The target was an archaeal protein containing a PD(D/E)XK endonuclease domain, and the sequence used may cover only one domain. Its site centered on a largely hydrophobic helical surface, with charged side chains and loops around it.

Target sequence: MLSRERKITDLNITGKHPSAFAALLGDAHQFIVTGILIRLGFDVGVMQVKGVAYDLWLLAYEKPNGRKVSLRVQTKTISEGGSIKFTGGTRGGINRIYIPKVKEYKYTTEHNDLVIGVDKNTFDLYLIPTRFIEKWGKSRSVGKLQVLKNNWDILLNWNNDFLASLESSLPK

Starting binder, a three-helix miniprotein of 76 residues: GALERLRQFFERPKLKALALIYEMRDSLTPEQAQFIIDTFAAVIYKKARDVGEPESLEIAREYVEELERQAREILQ

Predicted complex (target, then binder):
């Protein structure tokens, strides 16, 4: 008996090569983050700027119903129970004749303001102010980030007092 | 034109949603599938509202309906 396959695979013209498909899915999770923020009622825009360490910009609030603050947001996809990497890489194009001296770097507030990790299975969002990352290593287990999971108060209280208090509440 | 550029813009979130649904097809619950559809639809509709033309919303609906239809075909 011949089964009739649907032509949905035509959407994946690059094939199902693991590395190419992983890159495709990374973009999908960025849209998931964007859509979640839209549905929550936030103003958000997708960035198409080359060479920057953020994917979105988002209008957070200094306090509920207060002044809006523009945040540069970098999204990161994570597996369930995994870690979030806070690094950007800049190995240059292989077709160019130059020395690839640029190393992997850890995010600072010069690069972005907020990192949002998205769990690829649950679509839970971990909202990580970049200023917290400056005191950490290149990655952190989501087990240590549970206070930040789906914590929308971060976007409604983007001020120094709230963020400092939140940072103090994180496990060591 | 502007409307042609809008269709090109909508194609990408539609295709990404379907790719995600296809990848996860063996593990998605109906609730998760609908969440993905609704979430990508929000992105499409926001773009249409930002453009502000009546035709933009009609085109957005077309793409969302196609997304829903094709997603059902993947998931049966």
């Amino acid at each position: 008996m011949l089964s009739r396959e649907r032509k949905i695979t035509d959407l994946n013209i690059t094939g199902k090569h693991p590395s190419a498909f992983a890159a495709l899915l990374g973009d999908a999770h960025q849209f998931i983050v964007t859509g979640i923020l839209i549905r929550l009622g936030f103003d958000v825009g997708v960035m198409q700027v080359k060479g920057v360490a953020y994917d979105l910009w988002l209008l957070a609030y200094e306090k509920p119903n207060g002044r809006k603050v523009s945040l540069r947001v970098q999204t990161k996809t994570i597996s369930e129970g995994g870690s979030i990497k806070f690094t950007g890489g800049t190995r240059g194009g292989i077709n160019r004749i130059y020395i690839p001296k640029v190393k992997e770097y850890k995010y600072t507030t010069e690069h972005n303001d907020l990192v949002i990790g998205v769990d690829k299975n649950t679509f839970d969002l971990y909202l990580i102010p970049t200023r917290f990352i400056e005191k950490w290593g290149k990655s952190r287990s989501v087990g240590k980030l549970q206070v930040l999971k789906n914590n929308w108060d971060i976007l409604l209280n983007w001020n120094n007092d709230f963020l400092a208090s939140l940072e103090s509440s994180l496990p060591k | 034109g502007a409307l042609e550029r809008l269709r090109q813009f909508f194609e990408r979130p539609k295709l990404k949603a379907l790719a995600l649904i296809y990848e996860m097809r063996d593990s998605l619950t109906p609730e998760q599938a609908q969440f993905i559809i609704d979430t990508f639809a929000a992105v499409i509709y926001k773009k249409a509202r930002d453009v502000g033309e009546p035709e933009s919303l009609e085109i957005a609906r077309e793409y969302v309906e196609e997304l829903e239809r094709q997603a059902r075909e993947i998931l049966q």

All the structures and binding effects described here were computed rather than measured.

At the start, binder helices 1 and 2 lay against the target helix bearing A28, F31 and I32. Binder P13, L20, T39, F40 and V43 covered this patch, while R12 and K16 formed salt bridges with target D27. Binder M24, F35 and I36 gathered around target F123.

The first step combined F10L and Q32R, and predicted affinity rose above that of the starting design. Position 10, in helix 1, had no lasting contact with the target as either residue. In helix 2, R32 kept the hydrogen bond that glutamine had made to the backbone of target N121. These contacts did not explain the gain, and neither mutation could be credited alone. Both entered the working design, the best so far and the basis for the next comparison.

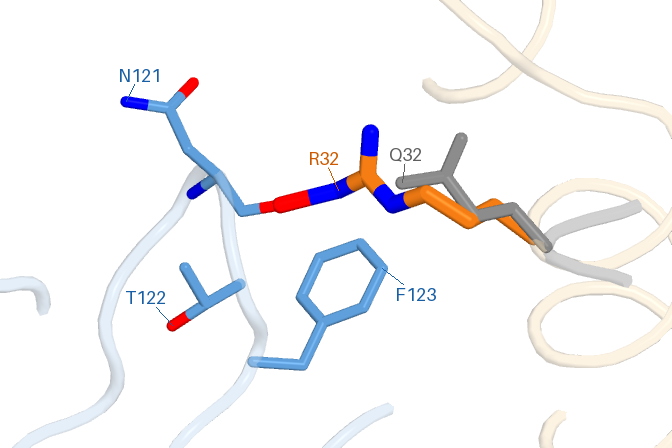
Q32R near target N121, T122 and F123, with the old side chain gray, the new one orange and target residues blue. Throughout, dashed lines are the polar contacts of just the one model drawn; the text goes by what most predictions agree on, which may be fewer bonds.

I44M, in helix 2, was expected to improve binding. Neither isoleucine nor methionine engaged the target steadily, but binder K46 regained a hydrogen bond to the backbone of target V44, while binder Y22 lost contact with target L11. The flexible methionine may have acted indirectly, by adjusting how the helices sat. The mutation was kept.

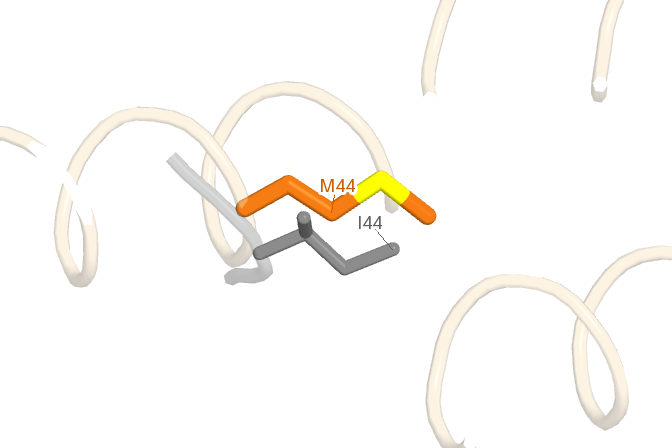
I44M, with no target residue near enough to draw.

With L15I and E23P applied together in helix 1, modelled binding weakened greatly. Position 15 lost its faint contact with target I8, and position 23 no longer rested against target F21 and L25. Binder L20 also left target I32 and binder M24 left target F123, although binder F35 reached target R39. Proline lacks the backbone NH needed for helical hydrogen bonding and may have distorted the helix, but this step could not separate the mutations. Both were dropped.

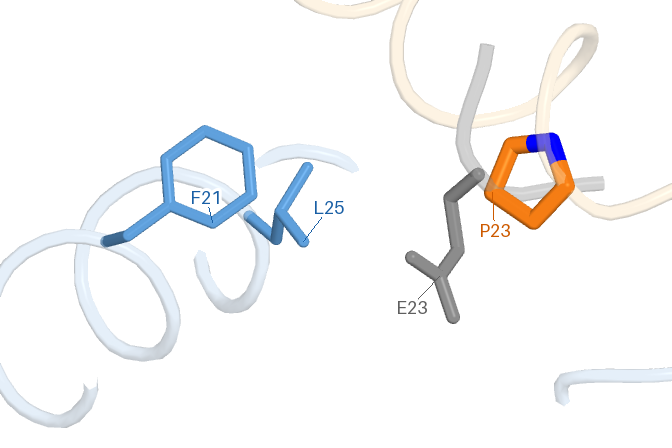
E23P beside target F21 and L25.

The E66K variant, altered in helix 3, was predicted to bind the target worse. Neither side chain held a contact with the target, and the only change elsewhere was that binder Y22 returned to target L11. The contacts left the loss unexplained, and E66 stayed.

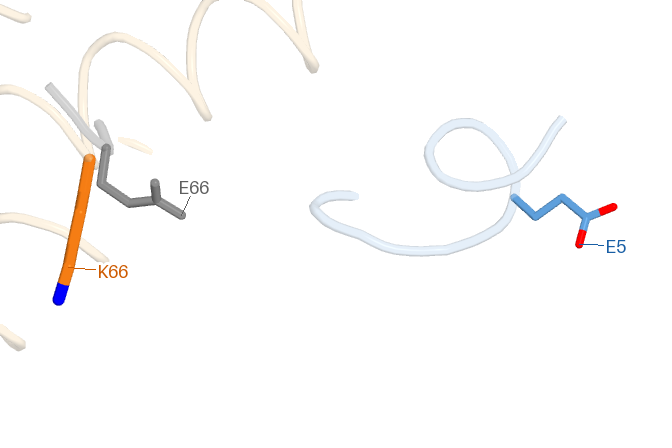
E66K with target E5.

Introduced into helix 2, K46E was a large setback for computed binding. Lysine had laid its carbon chain against target I38 and donated a hydrogen bond to the backbone of target V44. The variant could not be placed reliably on the target. Glutamate is shorter and cannot donate that bond, which plausibly accounted for the loss. K46 was retained.

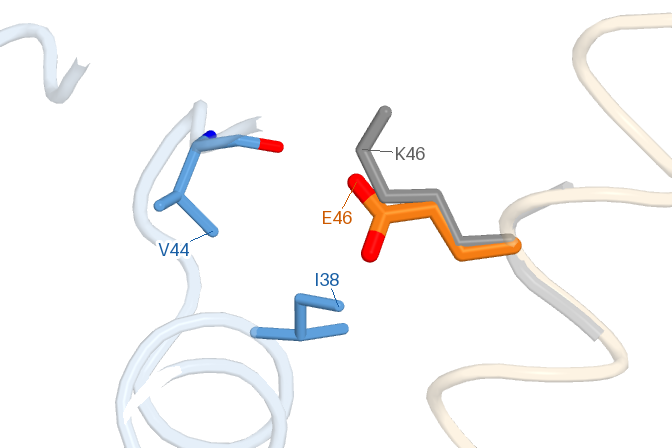
K46E laid onto the earlier design's pose, with target I38 and V44.

The Q70E variant's predicted affinity stayed about level with the working design. Glutamine at this helix 3 position had only grazed target K7, and glutamate brushed target R6, K7 and I8. The new negative charge formed no salt bridge with those basic neighbors, perhaps explaining why little changed. The mutation was not adopted.

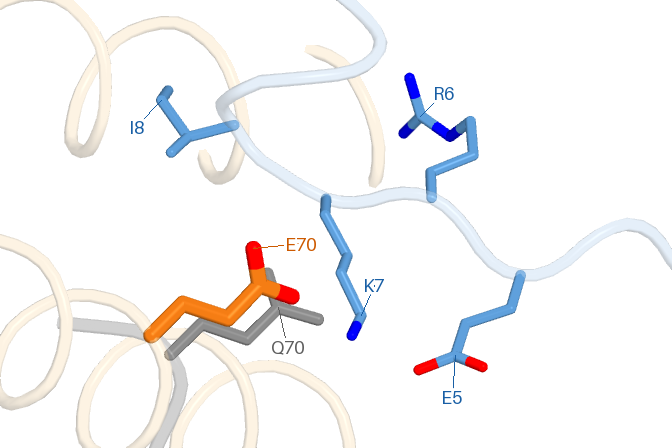
Q70E alongside target E5, R6, K7 and I8.

R12K, in helix 1, was expected to leave binding much as it was. Lysine kept the contact with target F31 but gave up arginine's salt bridge to target D27. That bridge seemed dispensable here, possibly because binder K16 also paired with D27. The working design kept R12.

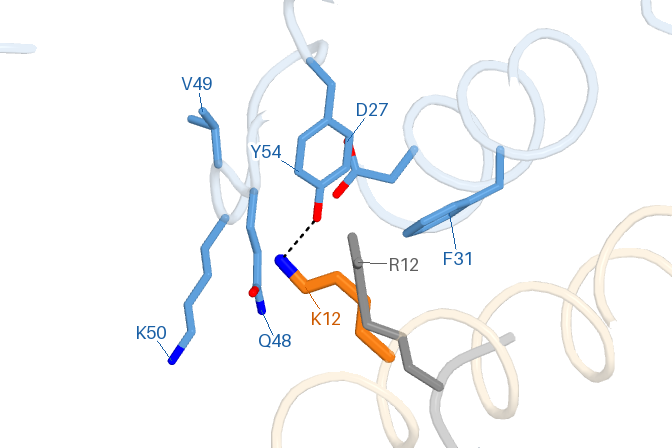
R12K with nearby target residues, including D27, F31 and Q48.

When R32S was applied, modelled binding fell sharply. Arginine had reached from helix 2 to hydrogen-bond with the backbone of target N121, whereas the serine variant had no dependable bound structure. Both glutamine and arginine had made that bond, so serine was probably too short to span the gap. R32 remained.

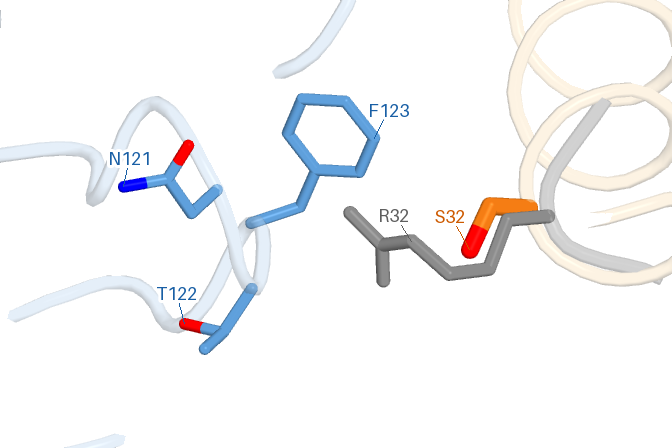
R32S superimposed on the earlier design's pose, near target N121, T122 and F123.

The L20F variant bound the target far worse in the prediction. Leucine had projected from helix 1 into the middle of the site, against target A28, I32 and F123. With phenylalanine, the binder's position became uncertain. The larger, rigid ring probably did not fit, even though it was also hydrophobic, and the mutation was discarded.

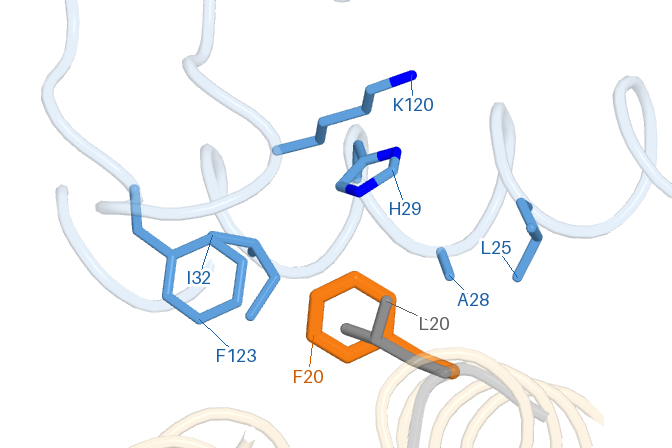
L20F laid onto the earlier design's pose, among target residues including A28, I32 and F123.

In helix 2, A42I was a major setback for predicted binding. Alanine's methyl group had sat against target I38 and R39, and no trustworthy placement emerged for the variant. Closely packed helices leave little spare room, so the branched isoleucine may have forced them apart. A42 stayed.

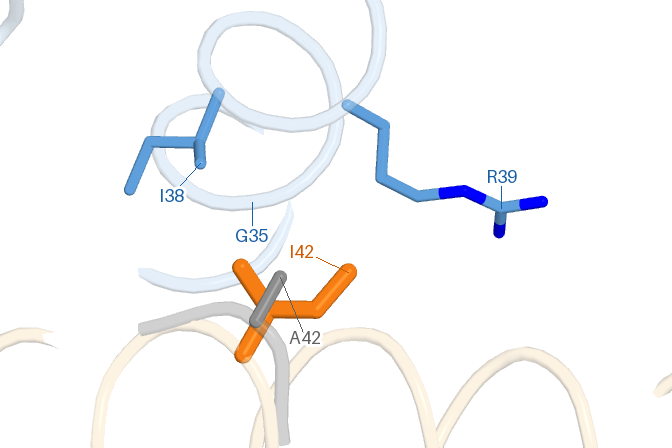
A42I next to target G35, I38 and R39.

The E23I variant's computed affinity sank far below that of the working design. Glutamate had lain against target F21 and L25, but the variant gave no reliable complex in which to compare contacts. Those nonpolar partners did not explain why isoleucine fared badly. Like proline, it may have had an unsuitable shape for this turn of helix 1, with bulk close to the backbone. E23 was retained.

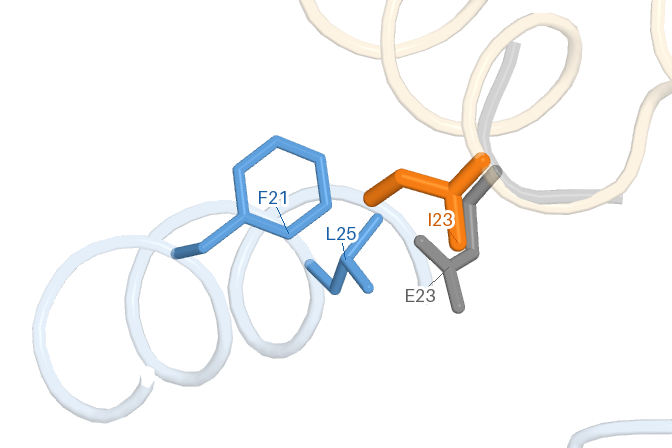
E23I superimposed on the earlier design's pose, beside target F21 and L25.

K16A, in helix 1, was expected to strengthen binding. Alanine gave up lysine's salt bridge to target D27 and its contact with target L24, but still fitted against target D27, A28 and F31. Binder R12 now reached target L24 and binder A19 met target F21, while binder A42 lost target I38. The small, helix-favoring residue may have let helix 1 settle more snugly, with R12 still answering the charge of D27. K16A joined the working design.

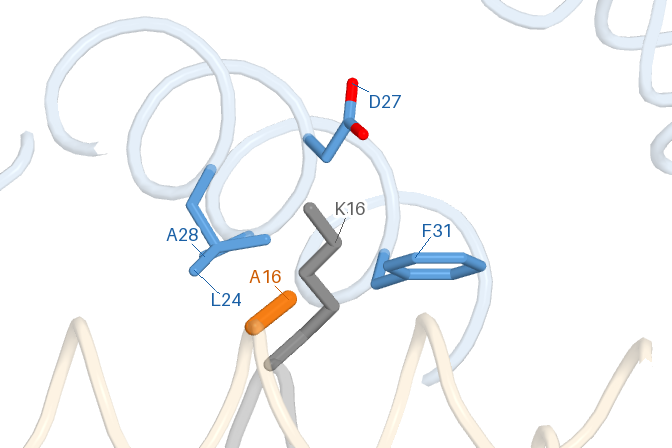
K16A facing target L24, D27, A28 and F31.

When E66R was applied, modelled binding persisted almost unchanged. Binder E66 by now lay near the like charge of target E5. Arginine removed that pairing but made no lasting contact of its own, and binder L15 slipped off target L11. Neither lysine earlier nor arginine here had helped, which suggested that positive charge offered little at this position. The mutation was set aside.

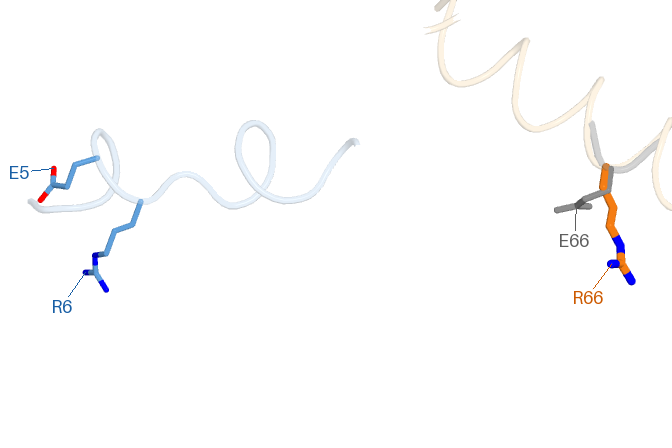
E66R near target E5 and R6.

The F35L variant was predicted to bind about as well as the working design. The helix 2 phenylalanine had covered target I36 and F123, whereas leucine only skimmed target R39. Binder T39 lost its contact with target I36 and its hydrogen bond to target R39, and binder L15 left target L11. The contacts did not show why these losses cost so little. F35 stayed.

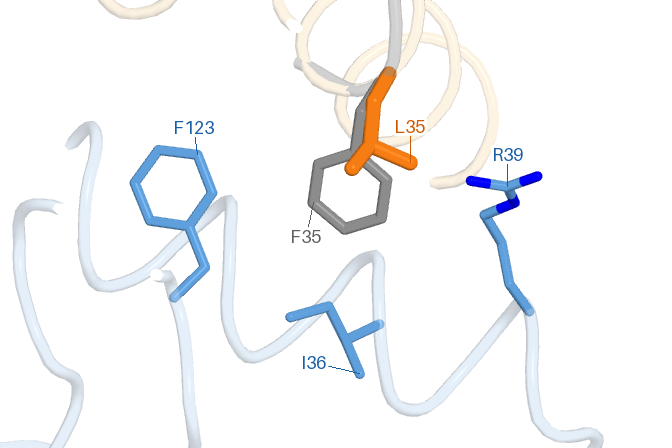
F35L with target I36, R39 and F123.

Introduced alone, L15I was a neutral change for computed binding. The side chain traded target L11 for target L24, and binder I74 lost target I8. One hydrophobic contact may have compensated for others. This pointed toward proline as the cause of the earlier paired loss, although the working design had since acquired K16A. L15I was not carried forward.

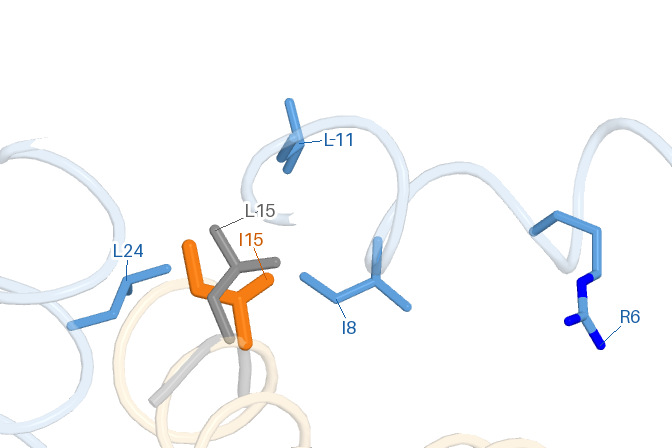
L15I among target R6, I8, L11 and L24.

The E11W variant's predicted affinity remained near that of the working design. Neither glutamate nor tryptophan at this helix 1 position engaged the target consistently, so the large ring apparently found nothing to bury itself against. E11 was kept.

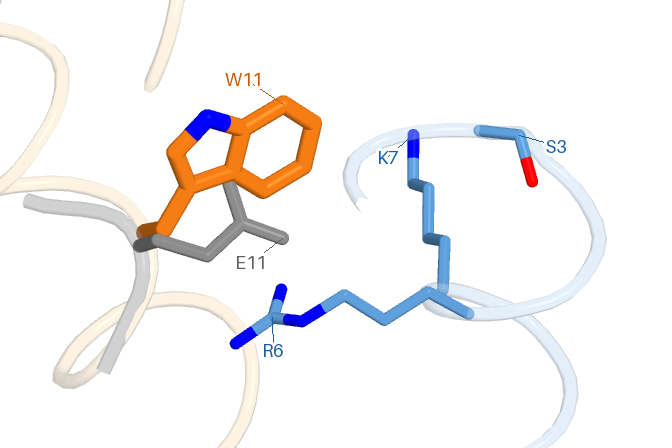
E11W with target S3, R6 and K7.

E23Q was expected to leave binding essentially unaltered. Glutamine stayed against target L25 but lost target F21, while binder A42 regained target I38. Set beside the isoleucine result, this suggested that shape or polarity mattered more at position 23 than negative charge. The working design retained E23.

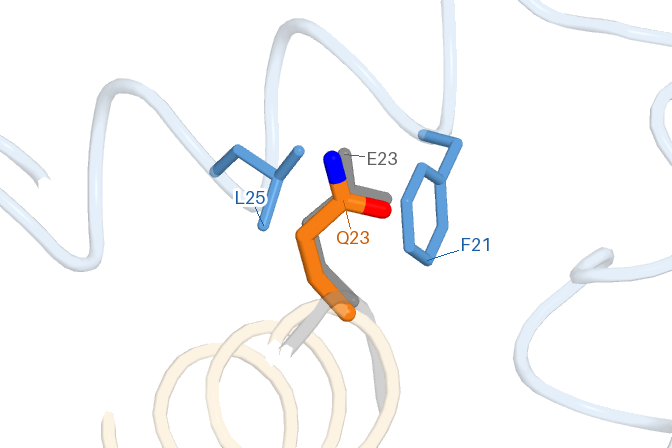
E23Q beside target F21 and L25.

With R69H applied in helix 3, modelled binding held about steady. Arginine's salt bridge to target E5 gave way to a glancing contact from histidine. Salt bridges at an interface's edge compete with water, which may be why this one counted for little. The mutation was not kept.

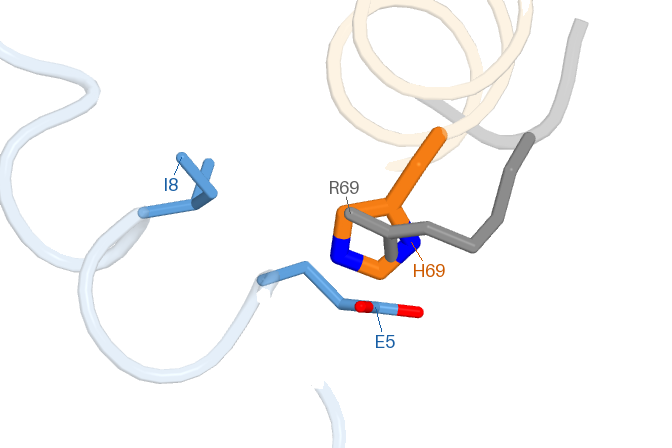
R69H near target E5 and I8.

The best design overall carried F10L, K16A, Q32R and I44M, and it was predicted to bind far better than the start, with a confidently modelled interface.

Final sequence: GALERLRQFLERPKLAALALIYEMRDSLTPERAQFIIDTFAAVMYKKARDVGEPESLEIAREYVEELERQAREILQ

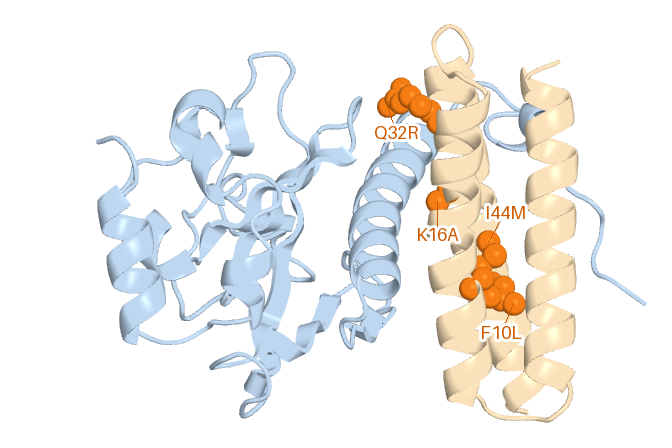
The whole final complex, with the target pale blue, the binder pale orange and side chains that differ from the start as orange spheres.

Against this target, the predictions favored a close, mostly nonpolar fit from binder helices 1 and 2. They preferred alanine to lysine at 16, leucine to phenylalanine at 20, and alanine to isoleucine at 42. Binder P13, T39, F40 and V43 also covered the central helix, and M24 and I36 met target F123, though none of these was varied. At the flanks, the predictions favored long hydrogen-bond donors, R32 and K46, reaching the backbone of target N121 and V44. Binder position 23 accepted glutamate or glutamine, and methionine was preferred at 44 despite making no steady contact.

The changes to avoid, by these predictions, were added bulk at binder positions 20 and 42, a short side chain at 32, an acid at 46, and isoleucine or probably proline at 23. Changing charges on helix 3 brought no predicted gain, and lysine at 66 was disfavored.